# Mutating a minibinder against a bacterial GFA family protein

The target is a bacterial GFA family protein.

Target sequence: MKFEGGCHCGAVHFEVAAPSKWCAHCHCESCRRYHGAGYVTWAGFDVRGFRVTRGEDALRWYESSRDAERGFCGLCGSSMLFRSERSPGEMHIALGSLDGAIDRAPQAHVFFDTHVDWVAIDRELPIHRPND

Starting binder: LPSRQDVEQLLAQLQERLREDPDADHDMKFMLMIDIAVAQDILNNDASDEELQHLYDTAMEVLQNAQGEYEAHQRAKQ

In silico complex, binder last:
């Protein structure tokens, strides 16, 4: 079973293999700024099932910290992917970049210390802060 | 194959690492919080054997990396 996604303009397309490993809402400031959003919903997948199926030459990577990169479309700017040496076997996918639902519902809010008040959240999910 | 008690112990270790190392980098804190969330979800719901094994394998690796970084941070304070 595979899940497919891509950028807004259609130049970049990718697939990932089920099962997903996790799904969570990240409220950190970096996610909010990179995506222009109150939070970003991510899912982690085994990197061995991740494949760019179109537009590898348009897919760009920005070094967001020493050991991490954010993948975006160089033509339309869609921010879609994240990878880090802290999770070397994983590719992280912004769920907004997927064409359909995945096999997992969001399980938690993380980095909630930088949550913005103007976005409503699912209050039934566990909330985690890095310094609590 | 990990038991429920194994997952409870793993959850406690993950929580302790997150609490005890304020100098952990952003991405390490992210992975600790993710593994905490997954462990809690498994304890509250039935999980497949594959989900249990995946959690245990990946979280143990995260814990080892986090412990190594913590120890390095303590040495640097000397």
């Amino acid at each position: 079973m595979k899940f497919e996604g891509g950028c807004h303009c259609g130049a970049v397309h990718f697939e990932v293999a089920a099962p997903s490993k996790w799904c969570a809402h990240c409220h950190c400031e970096s996610c909010r700024r990179y995506h222009g959003a109150g939070y970003v919903t991510w899912a982690g997948f085994d990197v061995r099932g991740f494949r760019v199926t179109r537009g590898e030459d348009a897919l760009r990577w920005y070094e967001s910290s020493r050991d991490a990169e954010r993948g975006f479309c160089g033509l339309c700017g869609s921010s879609m992917l994240f990878r880090s040496e802290r999770s070397p076997g994983e590719m992280h996918i912004a769920l907004g970049s997927l064409d359909g639902a995945i096999d997992r519902a969001p399980q938690a809010h993380v980095f909630f210390d930088t949550h913005v008040d103007w976005v409503a959240i699912d209050r039934e999910l566990p909330i985690h802060r890095p310094n609590d | 194959l990990p038991s429920r008690q194994d997952v409870e112990q793993l959850l406690a270790q993950l929580q302790e690492r997150l609490r005890e190392d304020p100098d952990a980098d952003h991405d390490m804190k992210f992975m600790l919080m993710i593994d905490i969330a997954v462990a809690q979800d498994i304890l509250n719901n039935d999980a497949s054997d594959e989900e249990l094994q995946h959690l245990y394998d990946t979280a143990m690796e995260v814990l080892q990396n986090a412990q190594g970084e913590y120890e390095a941070h303590q040495r640097a304070k000397q």

All structures and binding outcomes here come from a predictive model, and none is measured.

## Round 1: L55Q

Problem: How does a polar side chain fare in place of Leu55, in the binder's third helix?

Solution: It ranks worse, so the starting design remains the template, the design that new mutations are made on. Neither side chain touches the target steadily. Elsewhere, binder Glu69 loses its salt bridge to target Arg86 and Ile36 leaves target His128, suggesting an indirect effect.

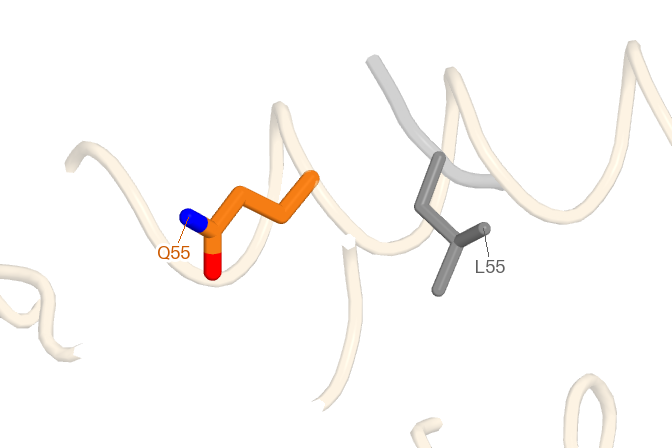
L55Q with the old binder laid onto the new pose, old side chain gray and new orange; target residues, blue in close-ups, are too distant to draw. In every panel, a dashed line is a polar contact in that particular model; the text counts only contacts that most of the models share.

## Round 2: F30Y and I34V

Problem: What follows from adding a hydroxyl to Phe30 and shortening Ile34, both in the binder's second helix?

Solution: The design ranks far worse, and the model cannot place it reliably. In the template, Phe30 lies against target Trp22, Cys26, Val110 and Phe111, and Ile34 also meets Trp22. Burying a hydroxyl or removing carbon could each spoil this hydrophobic fit.

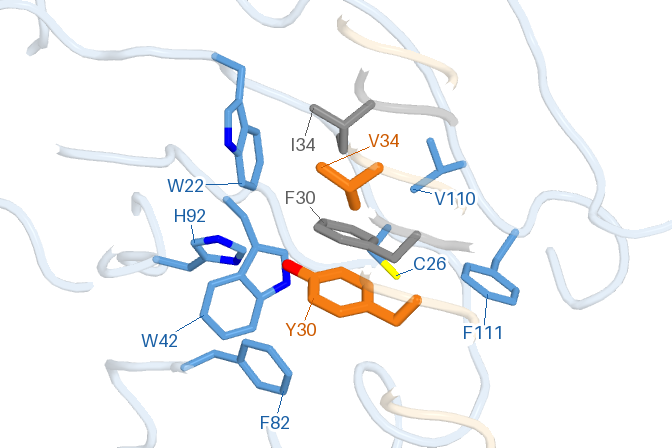
F30Y and I34V with target residues including Trp22, Cys26, Val110 and Phe111.

## Round 3: D21Y and M28E

Problem: What do a tyrosine in the binder's first loop and an acid in its second helix do?

Solution: The pair ranks better and enters the template. Binder Met28 only rests against target Arg86, whereas Glu28 forms a salt bridge with it. Position 21 has no steady contact before or after. Charge pairing is a plausible explanation, though neither mutation is tested alone.

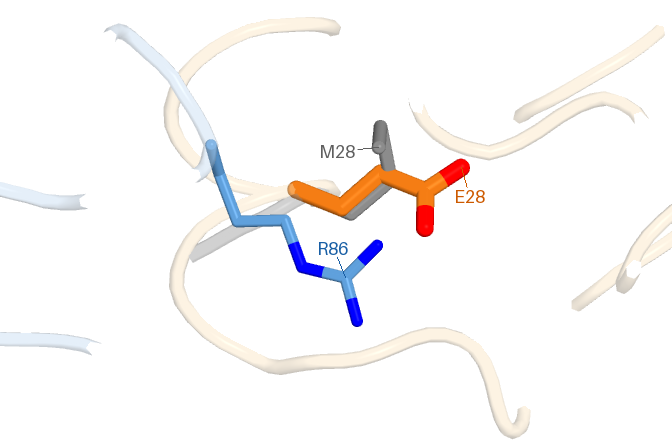
M28E with target Arg86.

## Round 4: T58V

Problem: What if Thr58, in the binder's third helix, trades its hydroxyl for a methyl?

Solution: The change is computed to be strongly unfavorable. Thr58 only grazes target Lys21 and Glu90, and Val58 finds no steady partner. Binder Asn65 also loses its hydrogen bond to the backbone of target Glu85. These small changes hardly explain so large a drop.

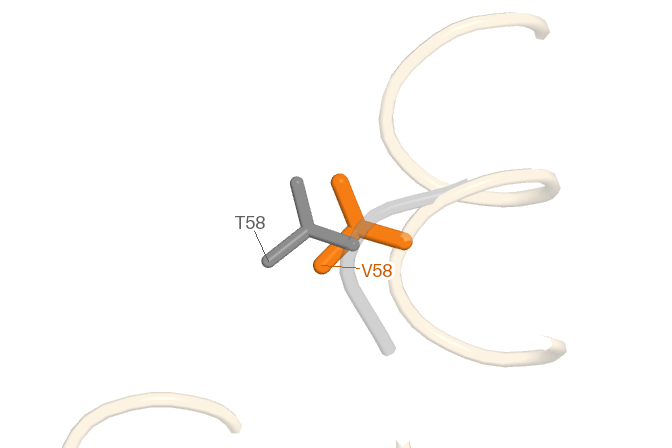
T58V with the old binder laid onto the new pose and no target residue near enough to draw.

## Round 5: A37V and N65F

Problem: How do larger hydrophobic residues fare in the binder's second and third helices?

Solution: This variant is less likely to bind, by the model. Val37 sits more fully against target Gln107, Ala108 and His128. Phe65 meets target Arg86 but gives up the hydrogen bond to Glu85, and binder Glu69 loses its salt bridge. The polar losses may outweigh the added packing.

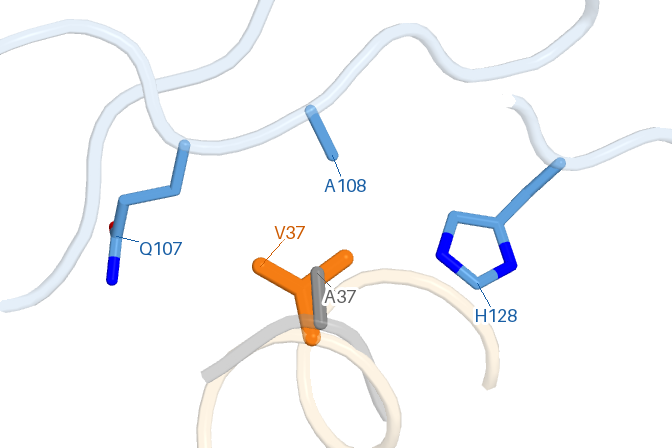
A37V with target Gln107, Ala108 and His128.

## Round 6: F30L and M33L

Problem: What happens with leucine at positions 30 and 33 of the binder's second helix?

Solution: The result ranks far worse, with no trustworthy binding mode. Template Met33 reaches target Val110, Phe111 and His128 through Pro130, beside the patch that Phe30 fills. Leucine is hydrophobic too, but probably cannot reproduce the broad ring, the long flexible chain, or both.

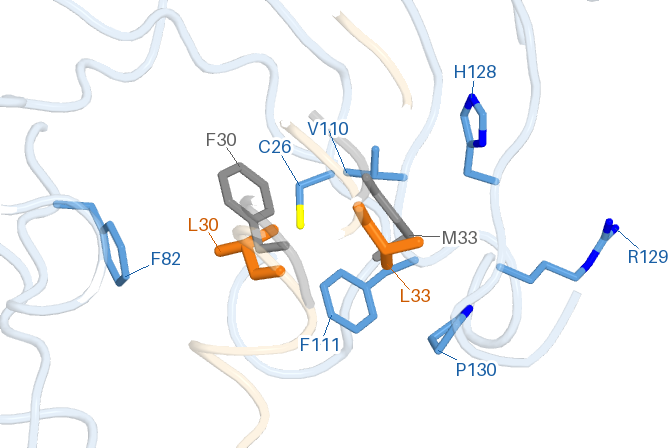
M33L and F30L with target residues including Cys26, Val110, Phe111 and Pro130.

## Round 7: H26E

Problem: How does an acid fare at the start of the binder's second helix?

Solution: It ranks worse. Glu26 keeps the histidine's contacts with target Cys28 and Phe111 and adds hydrogen bonds to target Ser30 and the Glu29 backbone. However, it brings negative charge close to Glu29, and binder Asp25 loses its salt bridge to target Arg86. Those costs may exceed the gains.

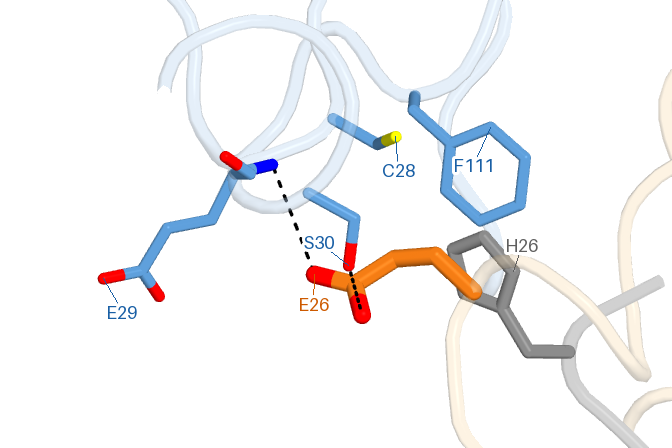
H26E with target Cys28, Glu29, Ser30 and Phe111.

## Round 8: E28Q and Q40E

Problem: What comes of moving a negative charge along the binder's second helix, from position 28 to 40?

Solution: The ranking is about the same, and the template stays. Gln28 gives up the salt bridge to target Arg86, while Glu40 turns a glancing contact with target His128 into a hydrogen bond. The two may cancel, or both may matter little.

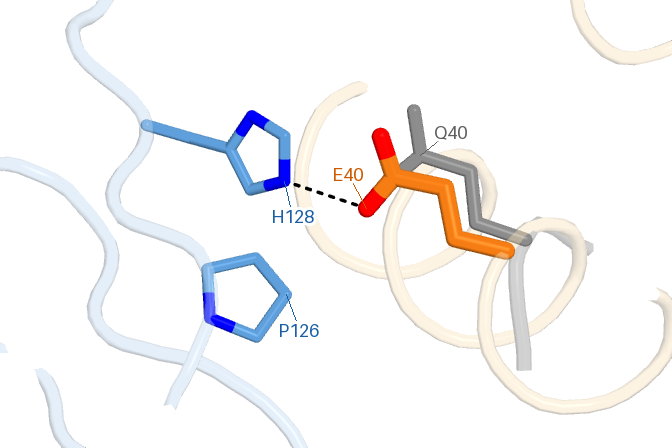
Q40E with target Pro126 and His128.

## Round 9: L55Q and E69R

Problem: How does Gln55 fare alongside a charge reversal further down the binder's third helix?

Solution: The model finds this design more likely to bind, and both mutations are kept. Gln55 now brushes target Lys21, Arg104 and Gln107. Arg69 replaces a salt bridge to target Arg86 with packing, despite their like charges. Binder Glu51 gains a salt bridge to target Arg104, and Gln40 a hydrogen bond to target His128. Since L55Q alone ranks worse in round 1, its effect may depend on the surrounding sequence, or Arg69 may compensate.

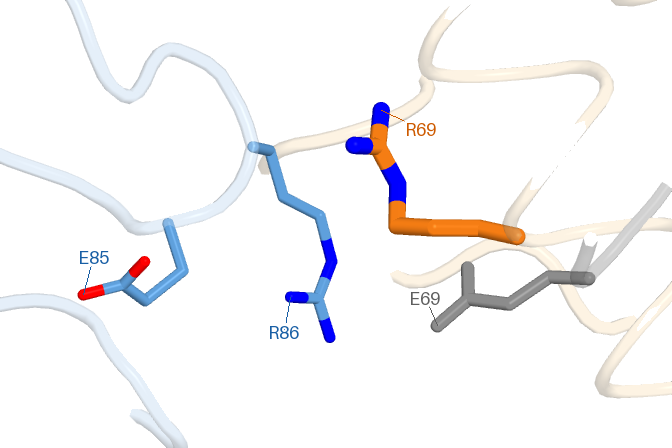
E69R with target Glu85 and Arg86, the old binder laid onto the new pose.

## Round 10: I34F and R69Y

Problem: What do aromatic rings do at binder positions 34 and 69, in the second and third helices?

Solution: They are computed to be highly unfavorable, leaving the complex uncertain. Template Ile34 fits against target Trp22 and Val110, where a ring may be too bulky. Replacing Arg69, the neighbor of target Arg86, could also contribute.

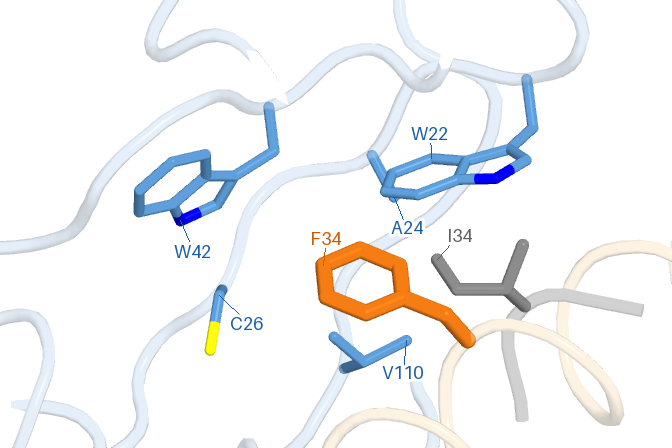
I34F with target residues including Trp22 and Val110.

## Round 11: M31L and M33Y

Problem: What if both of these methionines in the binder's second helix are replaced?

Solution: The variant ranks far worse. Leu31 keeps contact with target Ser87 and adds Arg86. Tyr33 hydrogen bonds to the target's Arg129 backbone but loses packing with Arg129 and Pro130. Binder Lys29 also leaves Pro130, and Ile34 leaves target Val110, hinting that the rigid ring unsettles the helix.

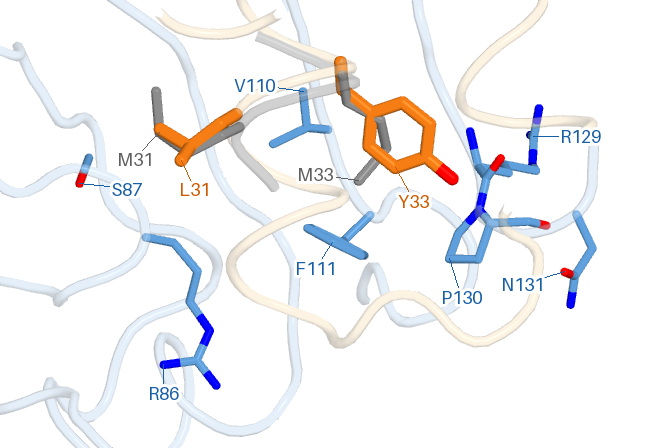
M33Y and M31L with target residues including Arg86, Ser87, Arg129 and Pro130.

## Round 12: L18I and R69H

Problem: How do an isoleucine in the binder's first helix and a histidine in its third perform?

Solution: Together they rank worse. Position 18 skims target Pro130 either way. His69 still touches target Arg86 without the like-charge pairing, while binder Gln40 loses its hydrogen bond to target His128. Relieving the apparent repulsion is not enough to improve this variant.

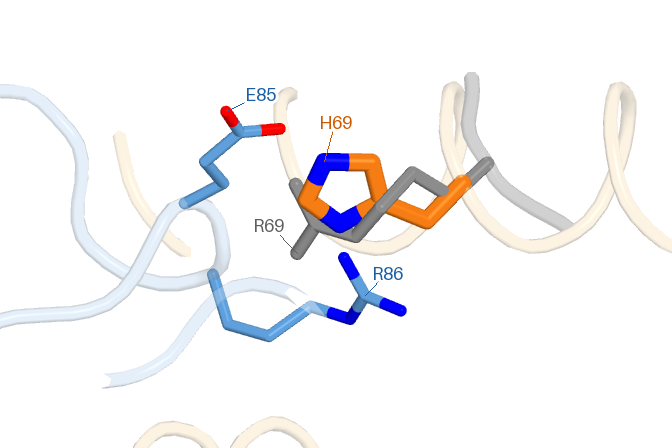
R69H with target Glu85 and Arg86.

## Round 13: T58V

Problem: How does valine at binder position 58 fare on the template carrying Gln55 and Arg69?

Solution: It ranks better and is carried forward. Here Thr58 already lies against target Lys21, and Val58 keeps that contact. Binder His54 joins it, and Glu61 gains a salt bridge to the same lysine. Valine may suit the lysine's hydrocarbon stem once the helix sits close enough, which would explain the contrast with round 4.

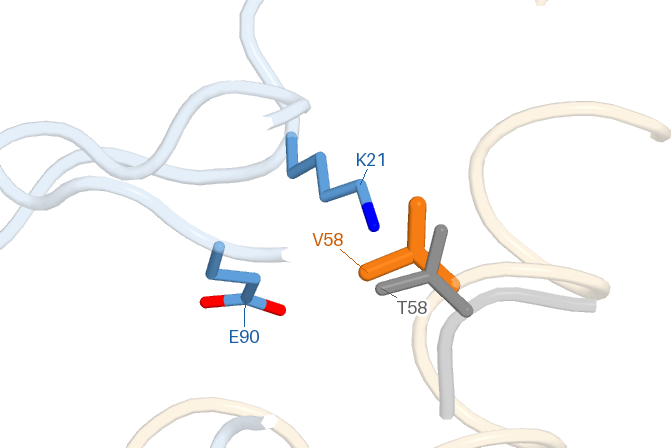
T58V with target Lys21 and Glu90.

## Round 14: H26E and M60Q

Problem: What happens when Glu26 is paired with a glutamine in the binder's third helix?

Solution: By the model, binding becomes much less likely. Glu26 retains target Phe111 but loses Cys28, and position 60 has no steady contact either way. Binder Gln55 loses a hydrogen bond to target Gln107. With round 7, this suggests that histidine suits position 26 better, though M60Q may share the blame.

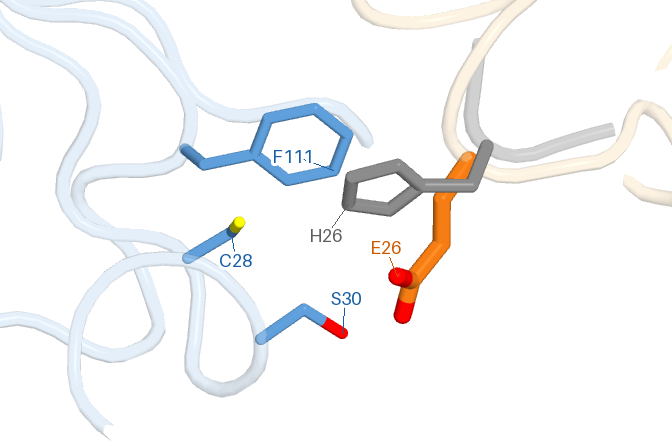
H26E with target Cys28, Ser30 and Phe111.

## Round 15: F30Y and A37E

Problem: How does Tyr30 fare with an acid further along the binder's second helix?

Solution: The pair ranks far worse, and its placement is unreliable. Template Ala37 lightly touches target Gln107, Ala108 and His128, where glutamate may be cramped. As in round 2, the hydroxyl may disturb the hydrophobic patch around target Trp22, but F30Y is never tested alone.

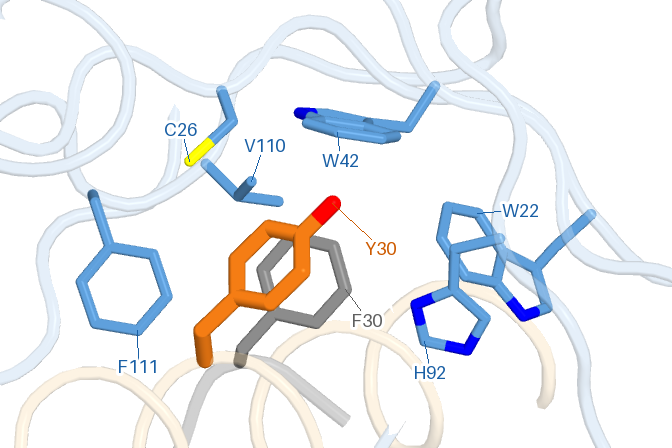
F30Y with target residues including Trp22, Cys26, Val110 and Phe111.

## Round 16: H73R

Problem: What does arginine do near the end of the binder's third helix?

Solution: It is computed to be strongly unfavorable. Neither residue contacts the target steadily. Binder Ile34 loses target Val110 and His54 loses its hydrogen bond to the target's Ser20 backbone, but the contacts do not show why.

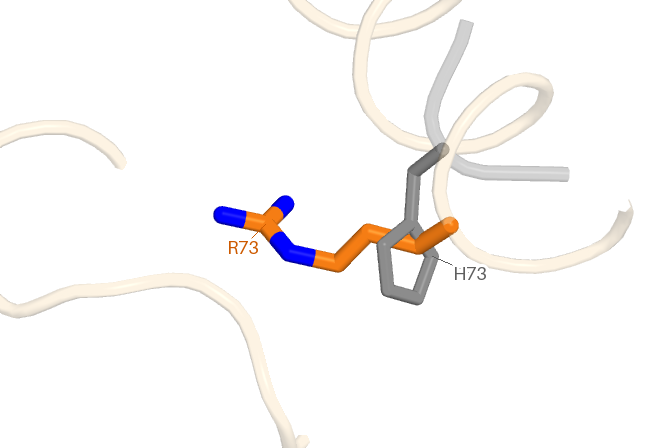
H73R with no target residue near enough to draw.

## What the predictions favor

The best design, from round 13, carries D21Y, M28E, L55Q, T58V and E69R. It ranks far better than the start, with a confidently predicted interface.

Final binder: LPSRQDVEQLLAQLQERLREYPDADHDEKFMLMIDIAVAQDILNNDASDEELQHQYDVAMEVLQNAQGRYEAHQRAKQ

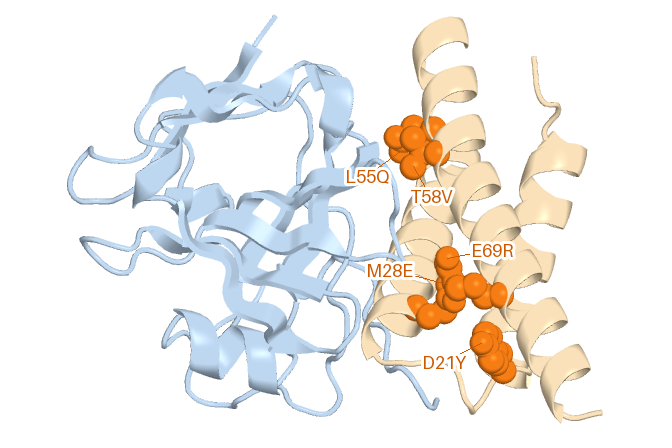
The final complex, target pale blue and binder pale orange, with side chains that differ from the start as orange spheres.

The predictions favor a hydrophobic center on the binder's second helix: Phe30 and Ile34 against target Trp22 and Val110, flexible Met33 reaching from Phe111 to Pro130, and His26 beside Cys28 and Phe111.

Around it, they favor polar partners. Binder Asp25 pairs with target Arg86, which Asp27, Glu28 and Arg69 also touch, and Glu51 pairs with target Arg104. Binder Asp41 and Gln55 hydrogen bond to target Gln107. Target Lys21 takes packing from His54 and Val58 and a salt bridge from Glu61, although valine helps only on the later template.

The substitutions to avoid are an acid at position 26, arginine at 73, and changes of size or shape at 30, 33 and 34. Every variant altering those three central residues ranks far worse, though each carries two mutations.